The binder covered a patch on a glutaredoxin domain-containing protein from an unclassified Corynebacterium, made up of an exposed stretch of strand, the loop after it and one face of the C-terminal helix. The binder was a 126-residue nanobody (VHH), numbered here sequentially rather than by an antibody scheme. All structures and binding outcomes were computed predictions, and none was measured experimentally.

Target sequence: MTYHATVYSAPGCQRCRITALQLQKMGVDTTTVQIADHPDKAADMRARGELTLPLVEVSDEDGERFRWTDMRKDNLDALKALVNT

Starting binder sequence: QVQLQESGGGLVQAGGSLRLSCAASGGTFDIDSMAWFRQAPGKAREFAAGINWDDGSTDYEDSVKGRFTISRDNAKNTMYLQMNSLKPEDTAVYYCAASFAQLVGKFDHEAIYKYWGKGTQVTVSS

Backbone model:
């Protein structure tokens, strides 16, 4: 199973950079994009009351698996466990 | 830290219904996803149903879709599985599982779940 992560970032977002590095380190194909280029994602975050980047979306061949905002160790740990199966 | 206790299993005739409960206790504050897995005799454990504890979204294995309904009661820290139109092939030990991960779409990978109950036997007679 191949996993892909999209990290929605902004200039100067250290949490976004750290998250992307951790995803790459565990072998997840990781794409970092600017949230400013994705106003639908920014609007969805506002609707959910999510005020802190990154927004992270992880998918595989069957669809989306994880979605979170901010730095979330529990999601990274769970994804790492999944990748190692 | 987190402890999960299943209940509601038993013997039922084909076409019947059962409701399983999974009570969560201990450090439950950060549970964000829960699921039911089941293991039939001589088979690998398989996903049955999952729920995102925060937004209420759900996922079902195709073989139970339309017959099983997963739900939650946040006040009681309890997840339920309503099982209707039961078939002999639904016979299995049913396990409750919990994760701190925020799952969406598909909930079906065992590796994501850190906490597991001991299981409850469901037997569906023909």

In the starting model, CDR3 ran along target strand residues E64 to R67, surrounded target F66 and reached the helix between D74 and L82. Binder D32 and D108 formed salt bridges with target R72 and R65, respectively. Each step mutated the parent, meaning the best design so far, and was compared with it.

The first step was V104->F in CDR3. The valine lay across target E64, R65, F66 and R67 and made a backbone-to-backbone hydrogen bond with R65. Given this mutation, the binder was predicted to bind much worse. No reliable complex emerged, so there were no new contacts to explain why this parent did not accept the ring.

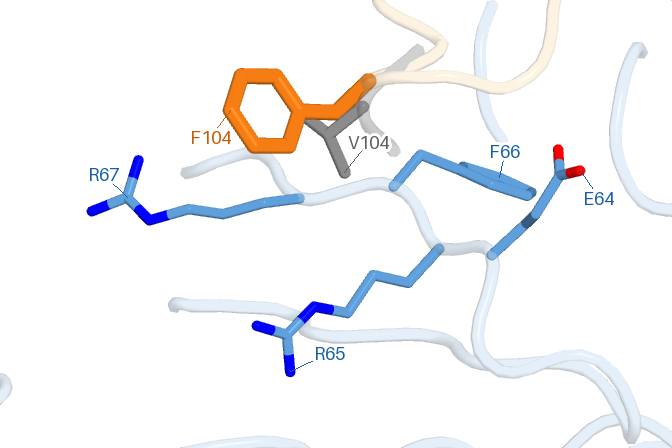
V104->F near target E64 to R67, with the old side chain in gray, the new one in orange and target residues in blue. Each close-up shows one of several predicted models, with close polar atoms joined by dashes; some don't hold up in repeat predictions, and the text doesn't count them.

A101->M lengthened a CDR3 side chain that sat against target F66 and N75. The predicted effect was far weaker binding. The variant could not be placed with confidence, perhaps because the space between strand and helix had room for little more than a methyl group.

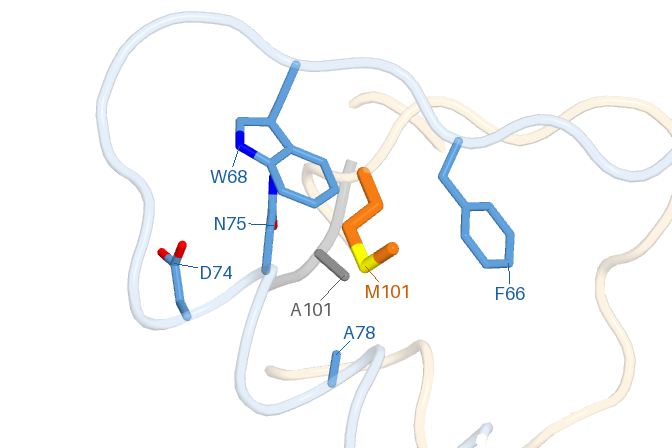
A101->M with target F66, W68, D74, N75 and A78.

V104->L/K106->R changed both the valine on the target strand and a CDR3 lysine resting against target R65. This variant was expected to bind much less strongly. Its position on the target was uncertain, and although both replacements were chemically conservative, neither could be blamed individually.

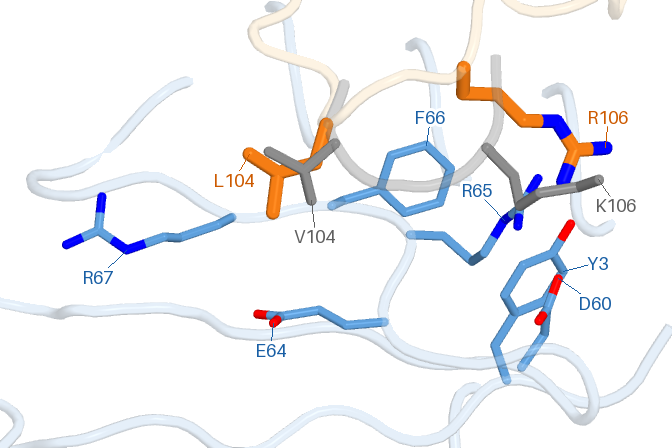
V104->L/K106->R with target D60 and E64 to R67.

A111->M replaced a CDR3 alanine in contact with A81 of the target helix. Placed in the parent, it shifted predicted binding sharply for the worse. No dependable arrangement was found; a close alanine-to-alanine approach may have left no space for methionine.

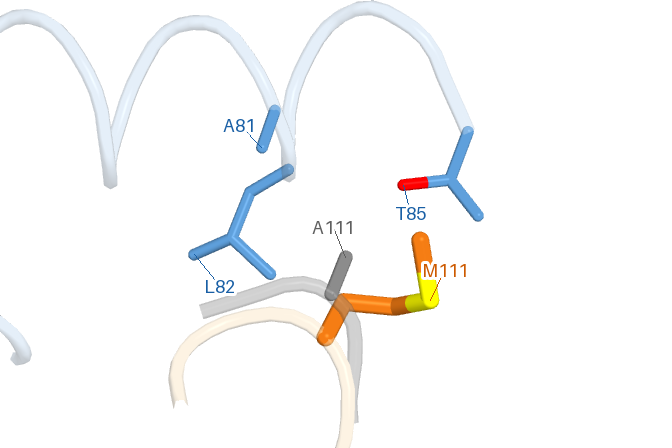
A111->M with target A81, L82 and T85.

V104->W put the largest aromatic side chain in place of the valine spanning target E64 to R67. With tryptophan there, the binder was expected to bind far worse. The modelled complex was again unreliable, leaving it unclear whether the indole itself fitted badly or had unsettled the loop.

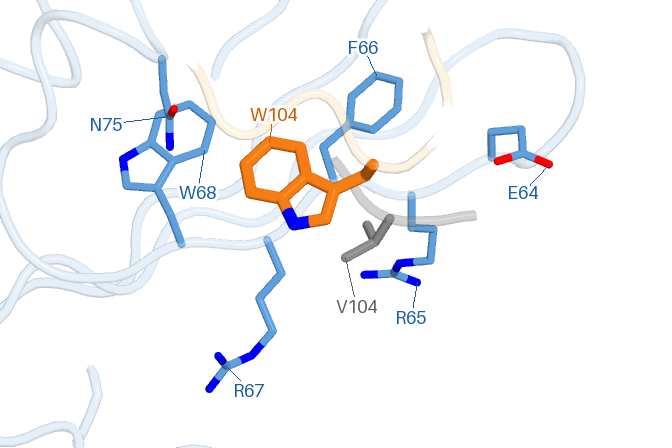
V104->W with target E64 to W68 and N75.

F100->H altered the CDR3 ring that leaned on target D74, at the start of the helix. The predicted effect was stronger binding. Histidine kept the same contact, and its polar ring was plausibly a better neighbor for a carboxylate than a phenyl group. H100 was carried forward.

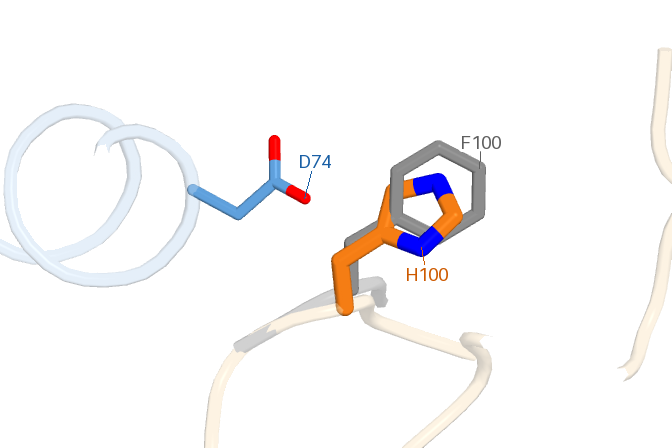
F100->H with target D74.

Next came V104->F/K106->R. In the new parent, V104 touched target F66 and R67 and paired with the R65 backbone, while K106 paired with the target E64 backbone and lay against R65. The variant was predicted to bind far less strongly. As with earlier variants carrying either mutation, no trustworthy binding mode appeared, and the cause remained unresolved.

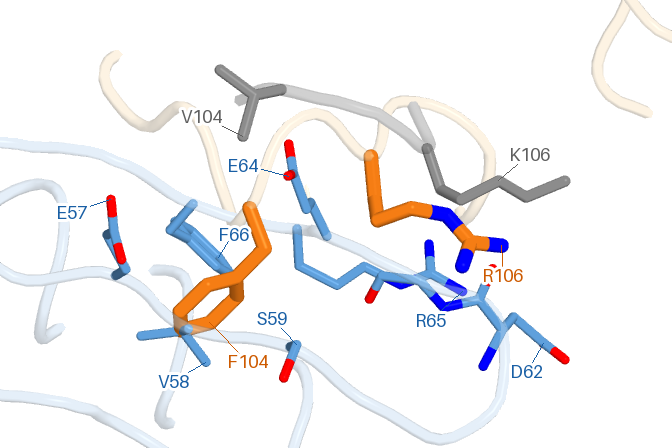
V104->F/K106->R laid onto the earlier design's pose, with target D62 to F66.

D54->Y/L103->I combined a change in CDR2, where the aspartate had no consistent target contact, with one in CDR3, where the leucine touched target F66. Introduced into the parent, the pair shifted predicted binding favorably. Y54 met target loop residue E50 and hydrogen-bonded to it, I103 stayed against F66, and binder K106 gained a backbone hydrogen bond with target R65. Replacing an acid with a hydrogen-bond donor near a glutamate was an attractive explanation, but the mutations were not tested separately. Both were retained.

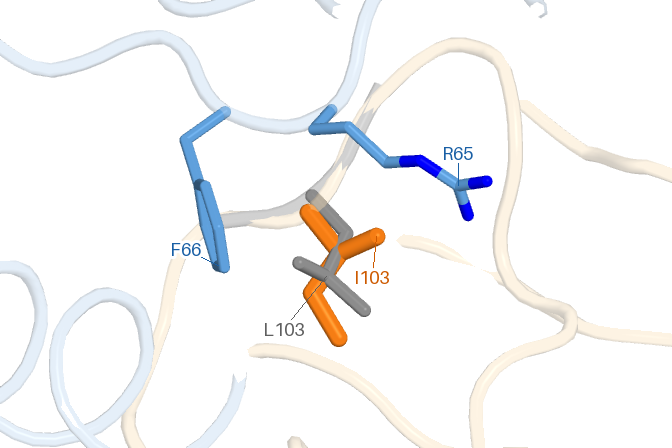
L103->I with target R65 and F66.

K106->Y removed that lysine, which touched target D62 and R65 and had backbone hydrogen bonds with E64 and R65. Carrying tyrosine instead, the binder was predicted to bind much worse. Y106 hydrogen-bonded to the target D62 backbone and contacted G63, but the pairing with E64 disappeared. Binder H109 gained a hydrogen bond to target R65 and lost touch with T85. The new contacts apparently did not compensate for the lost pairing or for removing a positive charge near acidic residues.

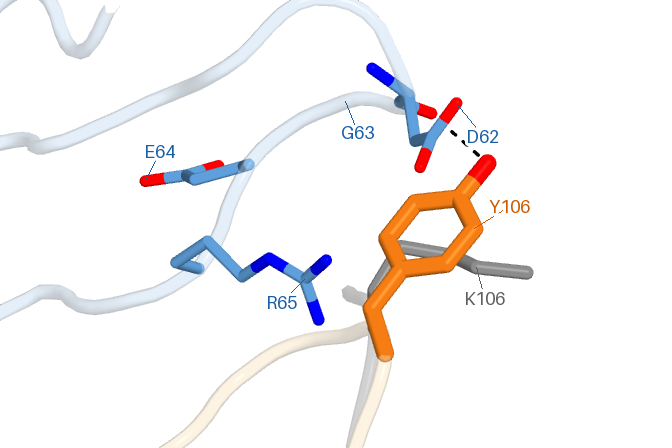
K106->Y with target D62, G63, E64 and R65.

S99->R enlarged a CDR3 serine that only grazed A78 of the target helix. The computed result was far weaker binding. The model gave no credible placement, suggesting that arginine crowded the helix or distorted CDR3, even with acidic target residues nearby.

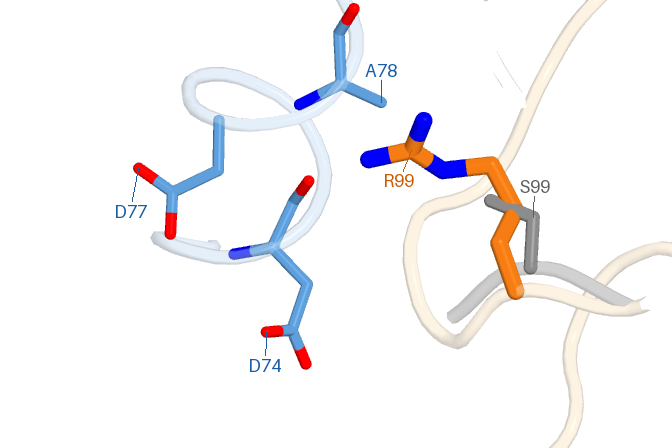
S99->R laid onto the earlier design's pose, with target D74, D77 and A78.

V104->F was then tried in the parent containing Y54, H100 and I103, where the valine still touched target F66 and R67 and paired with the R65 backbone. This variant was predicted to bind more strongly. F104 kept those interactions and extended to target E64. Binder Q102 came against target R72 but lost its backbone pairing with R67, and binder K106 lost its D62 contact and its hydrogen bond with R65. The ring presumably covered more of the strand, although the contacts did not show why that helped only now; the intervening mutations may have steadied the complex enough to accommodate it. F104 joined the parent.

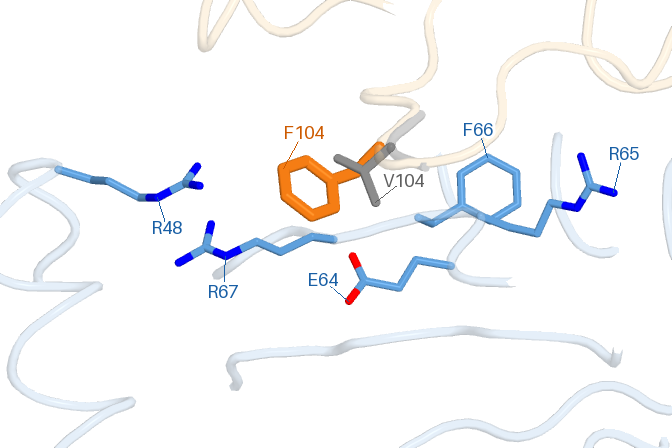
V104->F with target R48 and E64 to R67.

A101->H placed a polar ring where alanine nestled against target F66 and N75. In the parent, this moved predicted binding strongly in the unfavorable direction. The binder had no well-defined position, which, together with the methionine result, pointed to a tight size limit at this site.

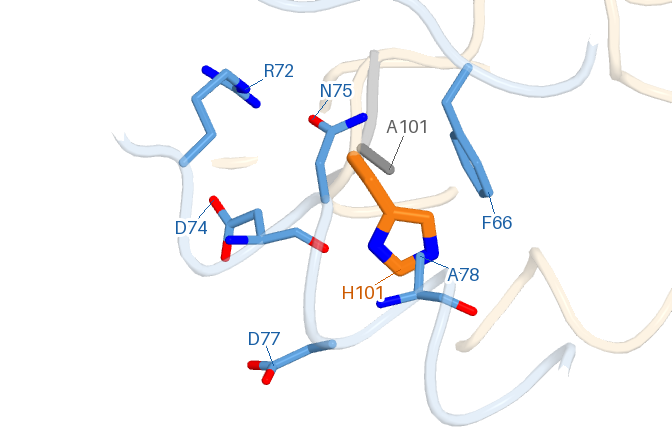
A101->H laid onto the earlier design's pose, with target F66, R72, D74, N75 and A78.

D32->Y/A101->S changed the CDR1 aspartate that bridged to target R72, along with the same alanine beside target F66 and N75. Given both, the binder was expected to bind far worse. It settled in a different pose, with Y32 just brushing target R48 and E50, and S101 hydrogen-bonding to the target R67 backbone. Binder F104 gained a backbone hydrogen bond with target R65, but the R72 salt bridge was gone. So were the hydrogen bonds from binder Y54 to E50 and from the H100 backbone to R72, and a salt bridge between binder D55 and target R48. Either the lost charge or the added hydroxyl could have started the rearrangement.

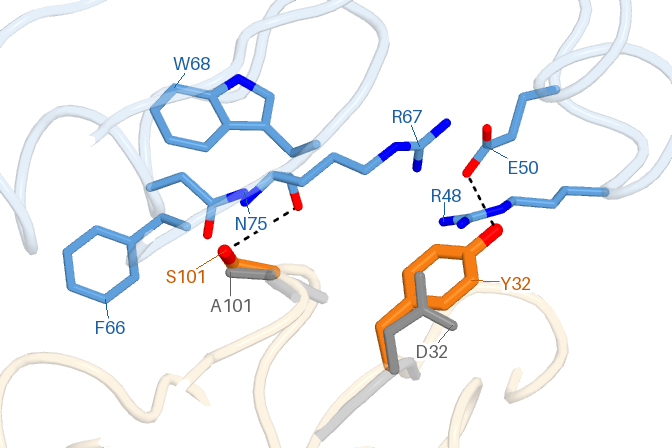
D32->Y/A101->S with the old binder laid onto the new pose, showing target R48, E50, F66, R67 and N75.

F104->Y added a hydroxyl to the ring lying over target E64, F66 and R67. Predicted binding became neither appreciably stronger nor weaker. Tyrosine reproduced those contacts and the backbone pairing with target R65, so the hydroxyl seemed to be tolerated without finding a partner. The parent kept F104.

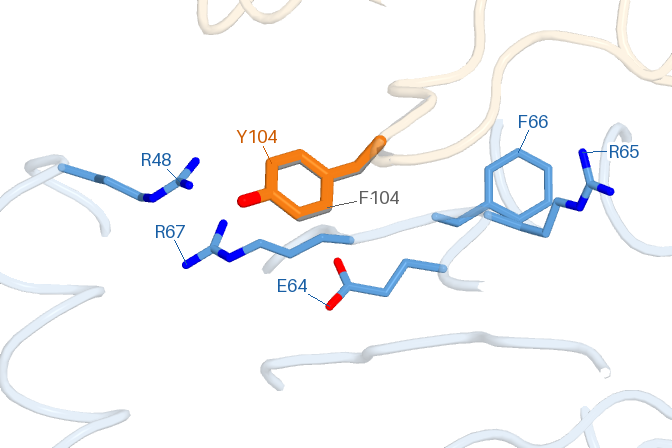
F104->Y with target R48 and E64 to R67.

I103->V/K106->E shortened the side chain on target F66 and reversed the charge of the lysine that touched target R65 and paired with the E64 backbone. The variant was expected to bind much less strongly. V103 still reached F66, and E106 formed a salt bridge with R65, but it also lay close to target D60 and D62. The pose moved: binder H100 and Q102 gained contacts with target R72 and R67, respectively, while binder D32, Y54 and D55 lost their polar links. Repulsion among the acids was a plausible cause, though the valine could have contributed.

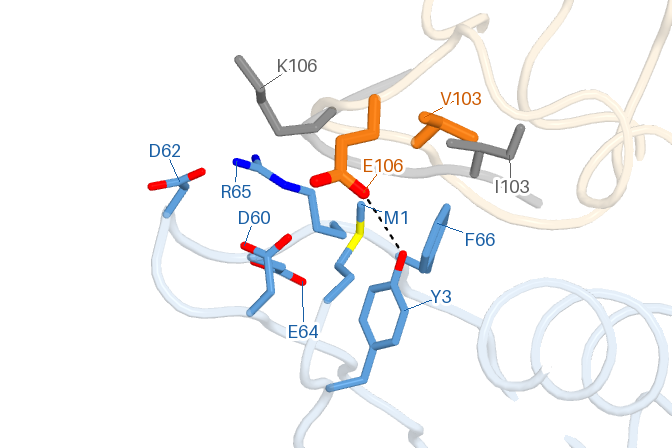
I103->V/K106->E with target D60, D62 and E64 to F66.

Q102->Y replaced a CDR3 glutamine that rested against target R72 and made a backbone hydrogen bond with N75. Placed in the parent, it shifted predicted binding heavily for the worse. The hydrogen bond survived but the R72 contact did not, suggesting that a rigid ring could not follow the path of the slender, flexible glutamine.

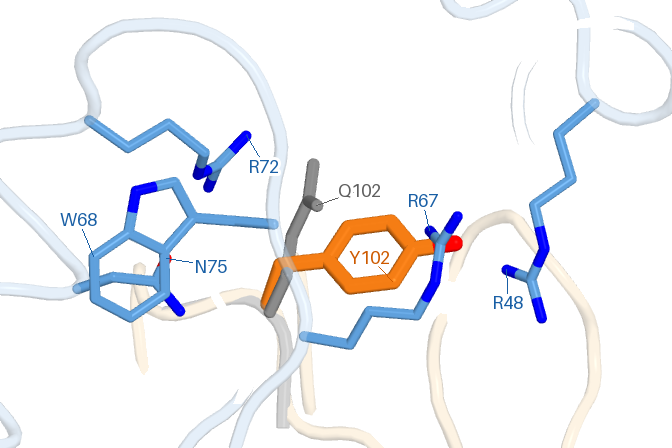
Q102->Y with target R48, R67, W68, R72 and N75.

D55->F removed the CDR2 carboxylate paired with target R48. With this mutation, the binder was predicted to bind far worse. F55 still lay against the arginine, but the salt bridge was lost, as was the hydrogen bond from neighboring Y54 to target E50. The charge pair had probably helped hold CDR2 in position.

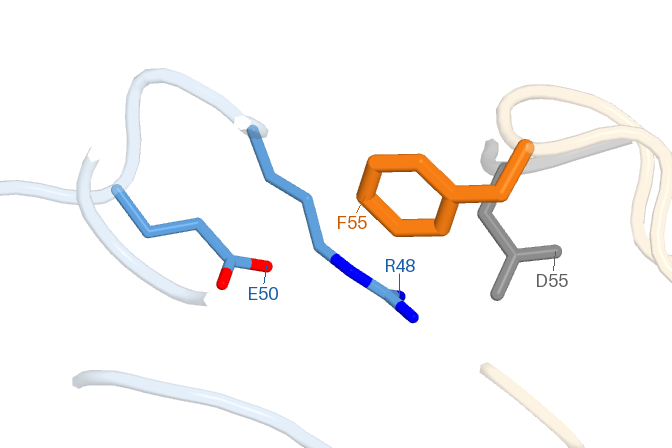
D55->F with target R48 and E50.

Y54->D/F104->V restored the starting residues in place of the tyrosine bonded to target E50 and the phenylalanine covering target E64, F66 and R67. The predicted effect was weaker binding. D54 had no lasting target contact, whereas V104 touched the same residues as the ring and binder K106 regained its backbone hydrogen bond with target R65. The decline was consistent with losing the E50 link and some strand coverage, but their shares could not be separated.

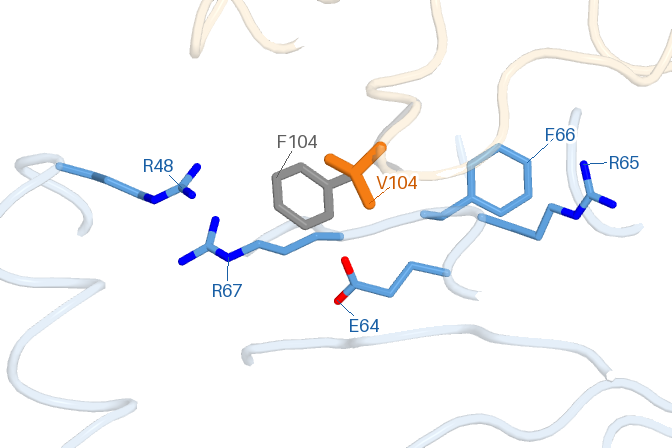
F104->V with target R48 and E64 to R67.

The best design overall carried D54->Y/F100->H/L103->I/V104->F. Its interface was modelled with confidence, and it was predicted to bind far better than the starting nanobody.

Final binder sequence: QVQLQESGGGLVQAGGSLRLSCAASGGTFDIDSMAWFRQAPGKAREFAAGINWYDGSTDYEDSVKGRFTISRDNAKNTMYLQMNSLKPEDTAVYYCAASHAQIFGKFDHEAIYKYWGKGTQVTVSS

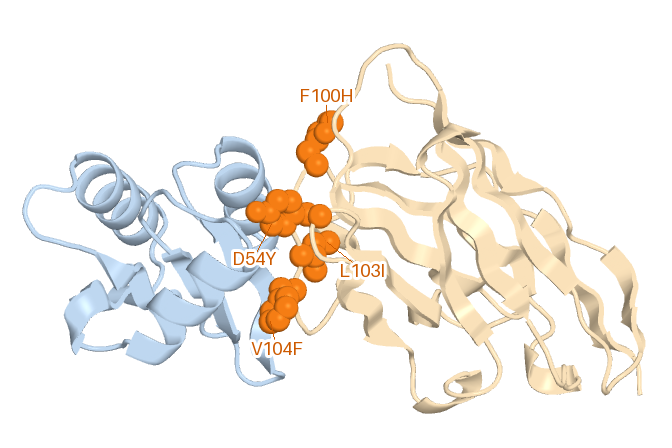
The final complex, with the target in pale blue, the binder in pale orange and side chains differing from the start as orange spheres.

The predictions favored a CDR3 whose backbone paired with target E64 and R65 through binder positions 106 and 104, and which enclosed target F66 with nonpolar side chains: a small A101, aliphatic I103 and I112, and an aromatic residue at 104. Phenylalanine and tyrosine were about equivalent there, but phenylalanine helped only once Y54, H100 and I103 were all present. Around this core, the models preferred histidine at binder 100 beside target D74, glutamine at 102 against R72 and lysine at 106 near the acidic D62 region. Binder acids at 32, 55 and 108 matched target R72, R48 and R65, and Y54 supplied a hydrogen bond to target E50.

The predictions disfavored bulky residues at binder 99, 101 and 111, a ring at 102 and loss of the charge at 55. Every variant that replaced binder K106 or D32 also fared poorly, although only K106->Y was tested alone. Overall, the models favored small side chains facing the C-terminal helix, nonpolar coverage of the strand and complementary polar groups around the rim.